# Mutating a nanobody against a Chloroflexota nucleotidyltransferase

The site on this nucleotidyltransferase from a Chloroflexota bacterium mixes exposed hydrophobic side chains with charged ones and with loop backbone. A binder must cover the nonpolar surface without leaving the neighboring polar groups short of partners.

Target sequence: MTLARLRSRRDDILRIVTANGASNVRVFGSVARAGAGPESDVDLLVDLPSDCRGFDFFGVLDEMRENLRSILACEVDVLSIRGVTAEAQEVADRIRREAIPL

Starting nanobody (VHH): QVQLVESGGGLVQPGGSLRLSCAASGFTGEVASMGWYRQAPGKQRELVARFSSGGKTDYADSVKGRFTISGDNAKNTVYLQMNSLKPEDTAVYYCNAEFGFGSPRGPSFDYWGQGTQVTVSS

Structure prediction before any mutation:
């Protein structure tokens, strides 16, 4: 999956993302770095509503990932960063810096 | 810092019951999963039960039907109801909490409690 091909599906992606209450869709990983080939995974970063908490937060991300895998026909990860432990902060900062708008 | 507060261990007769709890605190953000591991003397630490997103649960074969894990989303807490306890359930039970960003393939960060002793003896 390349960035250009992913962006051609933007409306379909946004329908799924907004149906799950998420927003601010960004791309990171190999697709964002322009190192993607035909078999490259899609890595998406989204924001979730503040009232989506705990185990439900990750449940919504899992559902979104499965729906997107179905329509894009490739491996998809969907992440959301909402506060992190101190140990995770460097990883979170790197993902945020790498991410670009869809 | 992330803290895991365990409670509910103790001494019980065979066939008895105990309820363990573990609460995660000292962080911002969301806990991806929580669970219980146990380590008997001379043995390796093993998974007992795990509670994760969507209410998904996993159990070791040796405890299925006897132990039930449940979660309280509002409190970042999991409970382990242990019924029909056997001498072979004697171990130190450790709480584990996993933090991550929502990817099963992405980075995750595990934190461990200090453990609580469960002893099943007549």
């Amino acid at each position: 999956m390349t960035l250009a091909r992913l962006r051609s599906r933007r409306d379909d992606i946004l329908r799924i993302v907004t149906a799950n209450g998420a927003s601010n869709v960004r791309v990171f990983g190999s697709v964002a770095r322009a190192g993607a080939g035909p078999e490259s995974d899609v890595d998406l970063l989204v924001d979730l509503p503040s009232d989506c908490r705990g185990f439900d937060f990750f449940g919504v991300l899992d559902e979104m990932r499965e729906n997107l895998r179905s329509i894009l026909a490739c491996e998809v990860d969907v992440l959301s960063i909402r506060g992190v432990t101190a140990e995770a902060q460097e990883v979170a900062d790197r993902i945020r810096r790498e991410a670009i708008p869809l | 810092q992330v803290q895991l507060v365990e409670s509910g261990g103790g001494l019980v007769q065979p066939g008895g019951s105990l309820r363990l709890s573990c609460a995660a605190s000292g962080f911002t953000g969301e806990v991806a999963s929580m669970g219980w591991y146990r380590q008997a003397p001379g043995k390796q630490r093993e998974l007992v039960a795990r509670f994760s997103s969507g209410g998904k649960t996993d159990y070791a074969d040796s405890v299925k039907g006897r132990f039930t894990i449940s979660g309280d989303n509002a409190k970042n807490t999991v409970y382990l109801q242990m019924n029909s306890l056997k001498p072979e359930d004697t171990a130190v039970y450790y709480c584990n909490a996993e933090f991550g960003f929502g990817s099963p393939r992405g980075p995750s960060f595990d934190y461990w409690g200090q453990g609580t002793q469960v002893t099943v003896s007549s």

Numbering is sequential along each chain, with no antibody scheme applied. The target presents helical F55, F58 and D62, a hydrophobic patch around L79, I81, V91 and A92, and a loop from R82 to T85. All structures and binding effects are computed and have not been tested experimentally. Each variant is compared with its parent, the best design at that point.

## S53Y and G102F

Checked in silico, S53Y with G102F looks like a large upgrade. In CDR2, Y53 trades the serine's hydrogen bond to target D62 for broader contact with target F55, F58, G59 and D62, while binder K56 gains a salt bridge to D62. In CDR3, F102 replaces a glycine that made little contact. It settles against target L79, I81, A88, V91 and A92 and takes over the backbone hydrogen bond to target S80 from binder F101, which shifts toward target T85. Either ring could account for the gain, and both mutations are kept.

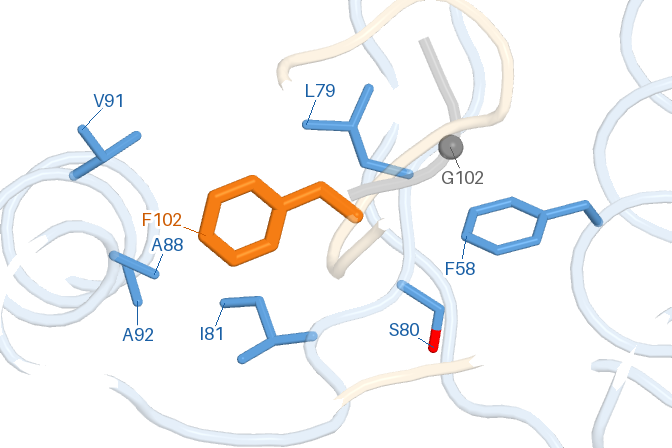
G102F near target L79, I81, V91 and A92, with the old side chain in gray, the new one in orange and target residues in blue. Throughout, dashed lines are the polar contacts of just the one model drawn; the text follows the consensus of the predictions, so the two can differ.

## T28I and F101Q

T28I with F101Q produces tighter predicted binding. In CDR1, T28 reached only target T85, whereas I28 lies along G83, V84 and T85. The displaced F101 rested against target T85 and A88; Q101 instead hydrogen-bonds to T85 and to the backbone of G83 and T85. Pairing a nonpolar contact with an amide plausibly suits this loop, and both mutations carry forward.

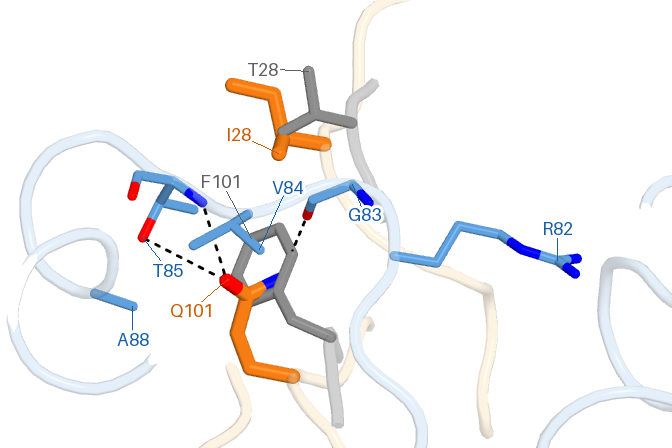
F101Q and T28I beside target G83, V84 and T85.

## E30S and F109L

In terms of modeled binding, E30S with F109L is a large step backward. E30 in CDR1 forms salt bridges with target R53 and R82 and a hydrogen bond to the G54 backbone. The short, neutral serine keeps only the contacts with target F57 and F58. Since F109 in CDR3 merely grazes target T85 and L109 makes no stable contact, the lost charge is the more evident explanation.

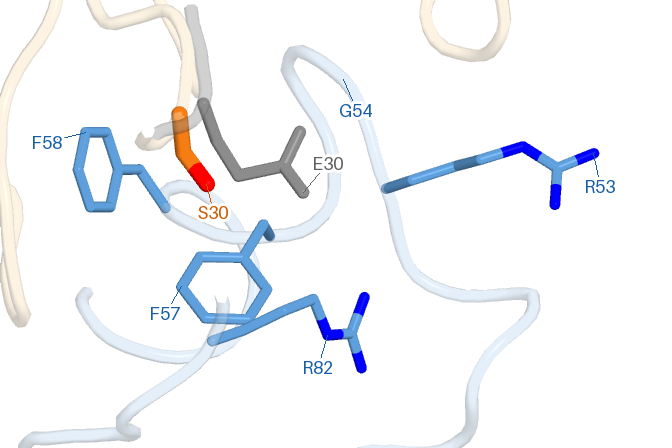
E30S among target R53, G54, F57, F58 and R82.

## A32Y and Q101N

The affinity of the A32Y/Q101N variant is estimated to be lower than the parent's. Y32 in CDR1 contacts target F58, as the alanine already did. N101 still hydrogen-bonds to target T85 but loses the bond to G83, perhaps because it is one methylene shorter. The salt bridge from binder K56 also disappears.

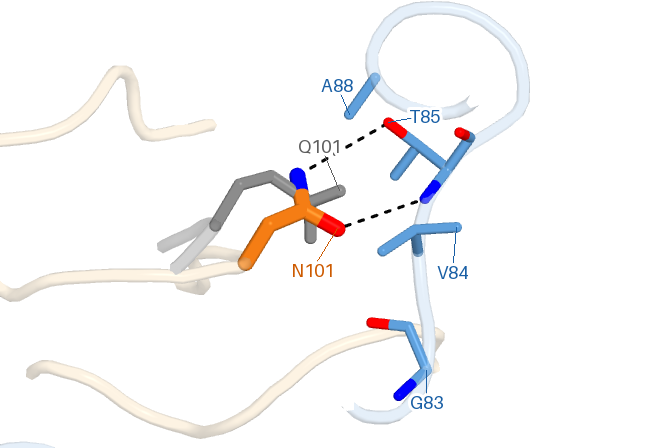
Q101N beside target G83, V84 and T85.

## S33P and F109I

In silico, S33P with F109I looks like a major downgrade. Position 33 in CDR1 only brushes target F55 with either residue, I109 loses the marginal touch on target T85, and binder Q101 loses a hydrogen bond to T85. These small changes do not explain the size of the drop. Proline may distort CDR1, or F109 may support the CDR3 conformation.

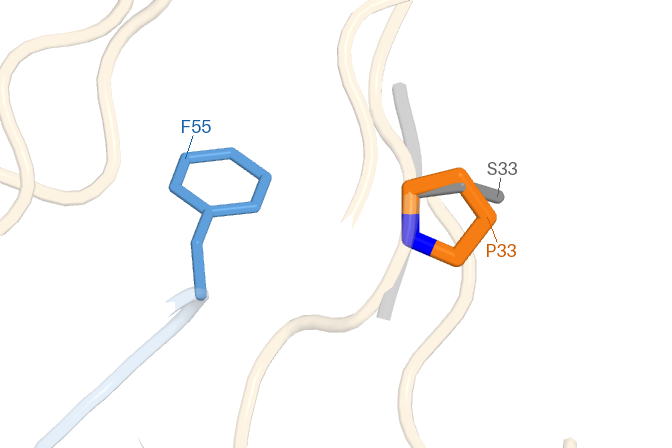
S33P near target F55.

## A32Y and G100F

A32Y with G100F yields much weaker predicted binding. Y32 and, in CDR3, F100 both meet target F58, which the glycine hardly reached. Meanwhile binder K56 loses its salt bridge and Q101 a hydrogen bond to target T85. Two added rings beside F58 may crowd the interface enough to disturb these polar contacts.

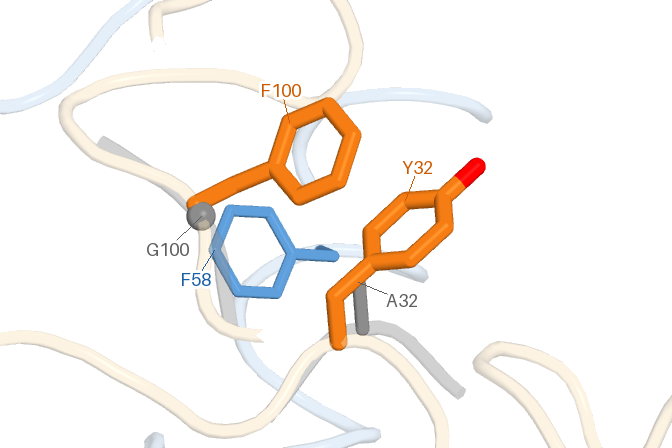
A32Y and G100F around target F58.

## S33L and Y53I

For computed binding, S33L with Y53I falls far behind the parent. L33 engages target F55 no better than serine does. I53 retains target F58 and D62 but gives up F55 and G59, and the K56 salt bridge is lost. A short, branched side chain probably cannot span the helix face as tyrosine does.

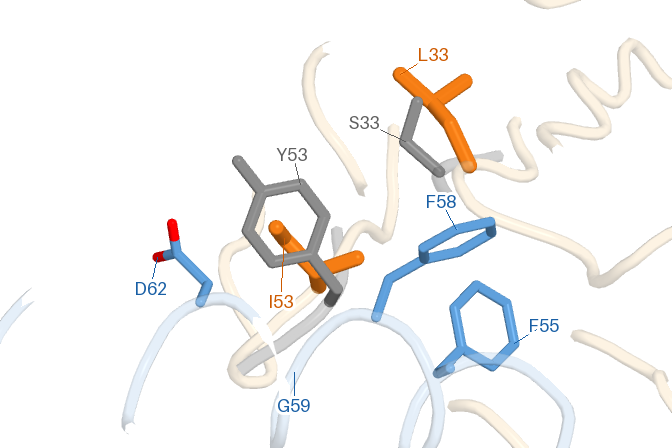
Y53I and S33L near target F55, F58, G59 and D62.

## I28H and E30L

The I28H/E30L variant's estimated affinity is far below the parent's. H28 only skims target R82 and G83, abandoning the isoleucine's contact along the loop. L30 lies against target F57, F58 and R82 but can form neither the salt bridges nor the hydrogen bond to G54. Both losses may contribute.

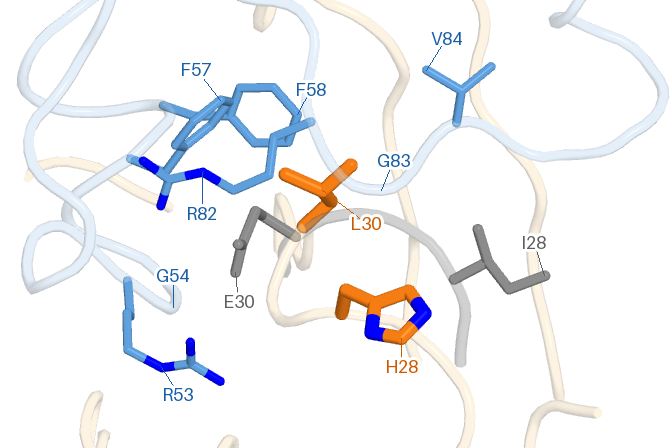
E30L and I28H near target R53, G54, F57, F58, R82 and G83.

## S52D and F102D

Modeling S52D with F102D indicates a large downgrade. Position 52 in CDR2 remains at the fringe of target F55. D102 leaves the hydrophobic patch, loses the backbone hydrogen bond to target S80 and contacts only target F57. Burying a carboxylate among aliphatic side chains is costly, so the vacated patch is the likely cause.

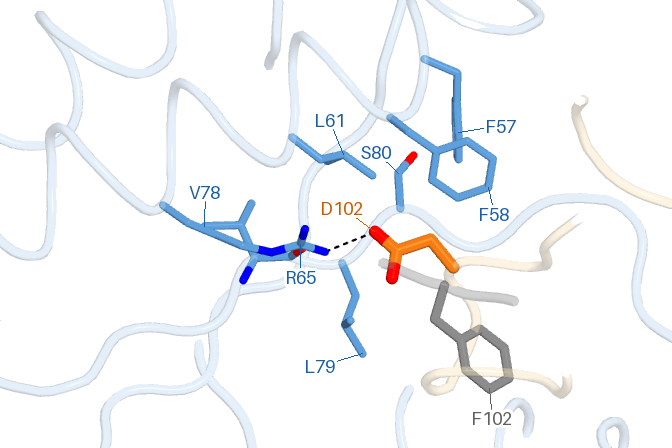
F102D with target F57, F58, L79 and S80.

## A32G and S103T

A32G with S103T produces weaker modeled binding. Without the alanine's methyl group, G32 scarcely reaches target F58, while T103 in CDR3 contacts target L79 just as serine did. Binder Q101 also loses its bond to target G83. Reduced packing and a more flexible CDR1 are plausible causes.

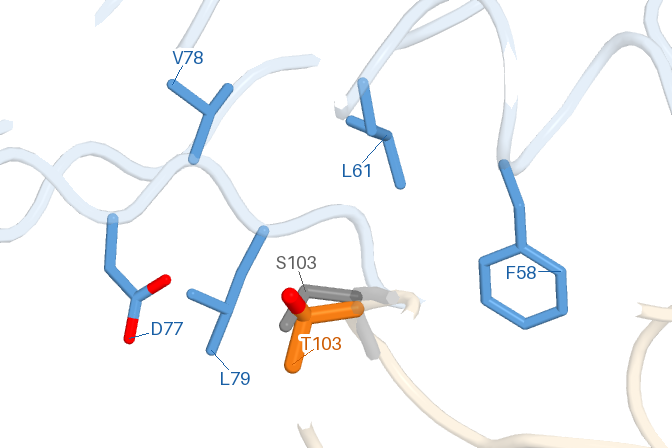
S103T near target D77, V78 and L79.

## V31W and A32Y

In predicted binding, V31W with A32Y is a step back from the parent. W31 in CDR1 contacts target G54 and F55, and Y32 contacts F58, so neither finds a new partner. Binder M34 loses target F55, K56 loses D62 and Q101 loses G83. The added bulk may displace neighboring residues.

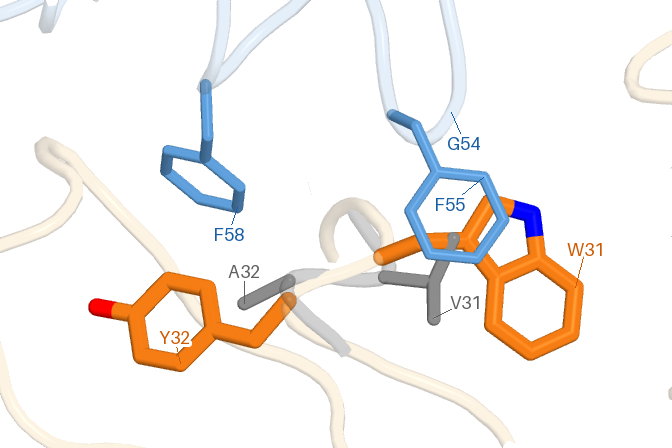
V31W and A32Y beside target G54, F55 and F58.

## S103F and P104A

Affinity is estimated to be lower for the S103F/P104A variant. F103 sits only loosely near target L79, which the serine contacted directly. P104 rested against target F58, L61 and D62, whereas A104 has no persistent contact. Binder F102 also loses target V91, suggesting that the original pair helps position the CDR3 tip.

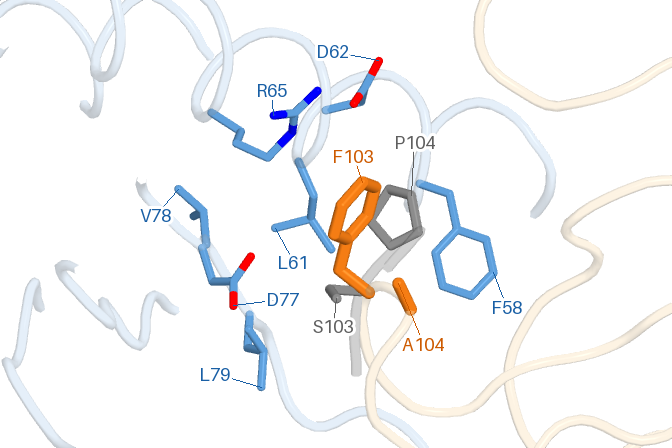
S103F and P104A near target F58, L61, D62 and L79.

## I28V and M34F

Evaluated in silico, I28V with M34F looks much worse than the parent. V28 preserves the contacts with target G83, V84 and T85. F34 in CDR1, however, largely loses the methionine's contact with target F55, while binder V31, Y53 and K56 each shed a contact. The rigid ring may fit poorly here, although the smaller valine could also contribute.

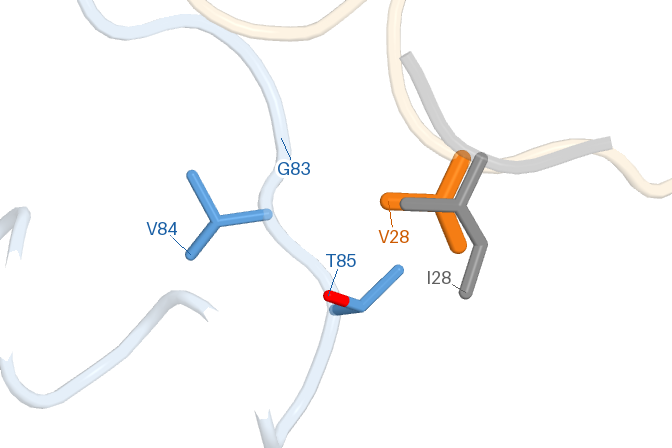
I28V along target G83, V84 and T85.

## Y53M and G100V

Y53M with G100V gives weaker computed binding. Like isoleucine, M53 keeps target F58 and D62 but misses F55 and G59. V100 adds contact with target F58, and binder F102 loses target V84. The result again suggests that the tyrosine's broad face matters, though replacing the glycine may carry its own cost.

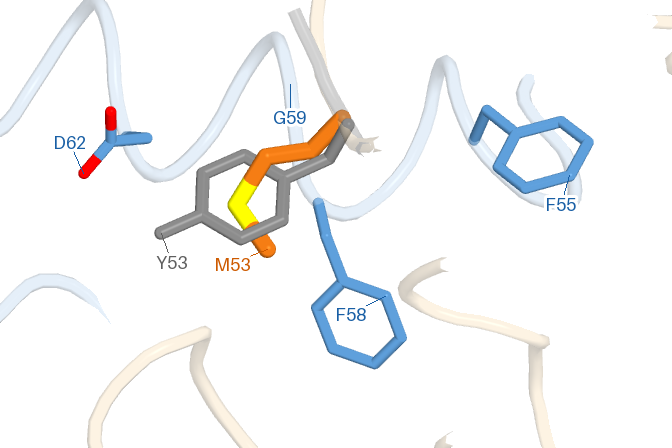
Y53M against target F55, F58, G59 and D62.

## V31F and A32I

In terms of predicted binding, V31F with A32I improves on the parent. The target partners are unchanged: G54 and F55 for position 31, and F58 for position 32. Binder Q101 gains target A88, while F102 and P104 lose some contacts. The larger side chains may fill space around the target's phenylalanines without the crowding suspected for tryptophan and tyrosine. Both mutations enter the parent.

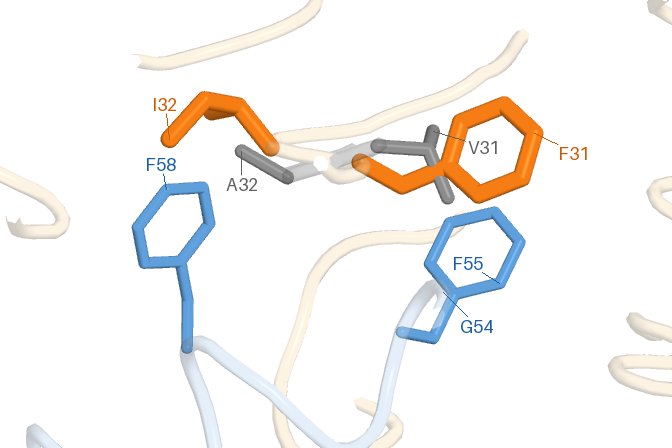
V31F and A32I beside target G54, F55 and F58.

## E30L and F31W

The E30L/F31W variant is estimated to have much lower affinity than the new parent. L30 adds contact with target G83 but forfeits the salt bridge to R82 and the hydrogen bond to G54. W31 reaches the same residues as F31, and binder I28 comes away from the target loop. As before, nonpolar contact appears unable to replace the glutamate.

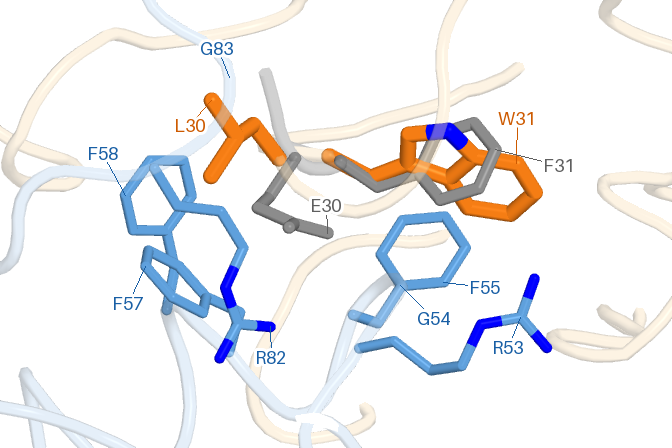
E30L and F31W near target G54, F55, F57, F58 and R82.

## G29P and Q101L

Checked computationally, G29P with Q101L looks like a downgrade. L101 keeps target A88 but cannot make the glutamine's hydrogen bonds to G83 and T85. P29 in CDR1 loses the glycine's faint contact with target G83, and binder I28 again leaves the loop, possibly because proline redirects the backbone. New contacts from binder F27 and F102 apparently do not compensate.

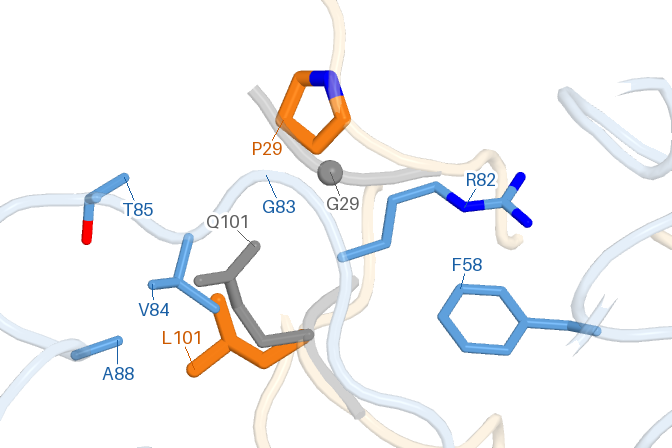
Q101L and G29P near target G83, T85 and A88.

## Resulting design

The best design carries T28I, V31F, A32I, S53Y, F101Q and G102F. Its interface is modeled with confidence, and its predicted binding is far better than that of the start.

Final sequence: QVQLVESGGGLVQPGGSLRLSCAASGFIGEFISMGWYRQAPGKQRELVARFSYGGKTDYADSVKGRFTISGDNAKNTVYLQMNSLKPEDTAVYYCNAEFGQFSPRGPSFDYWGQGTQVTVSS

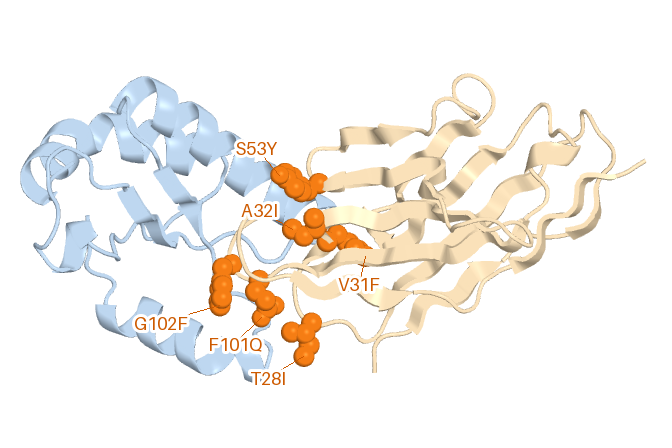
The final complex, with the target in pale blue, the binder in pale orange and the mutated side chains as orange spheres.

## What the target wants from a binder

Because the mutations came in pairs, individual contributions are inferred. The predictions favor a phenylalanine at binder position 102, filling the patch at target L79, I81, V91 and A92 while its backbone bonds to S80. Around target F55 and F58, they favor cover from binder F31, I32, M34, Y53 and P104.

The favored polar partners are binder E30 for target R82 and G54, and Q101 for target G83 and T85, with I28 lying along the same loop. In the final model, binder K56 and R105 also pair with target D62, and framework N73 hydrogen-bonds around target R53 to D56.

The predictions disfavor removing the charge at binder position 30, adding one at 102, and shortening or removing the amide at 101. Variants with tryptophan at 31, tyrosine or glycine at 32, a nonaromatic replacement for Y53, or a new proline in CDR1 all fare worse in the models. So do those replacing S33, G100 or F109, so little target contact does not mean that a position is free to change.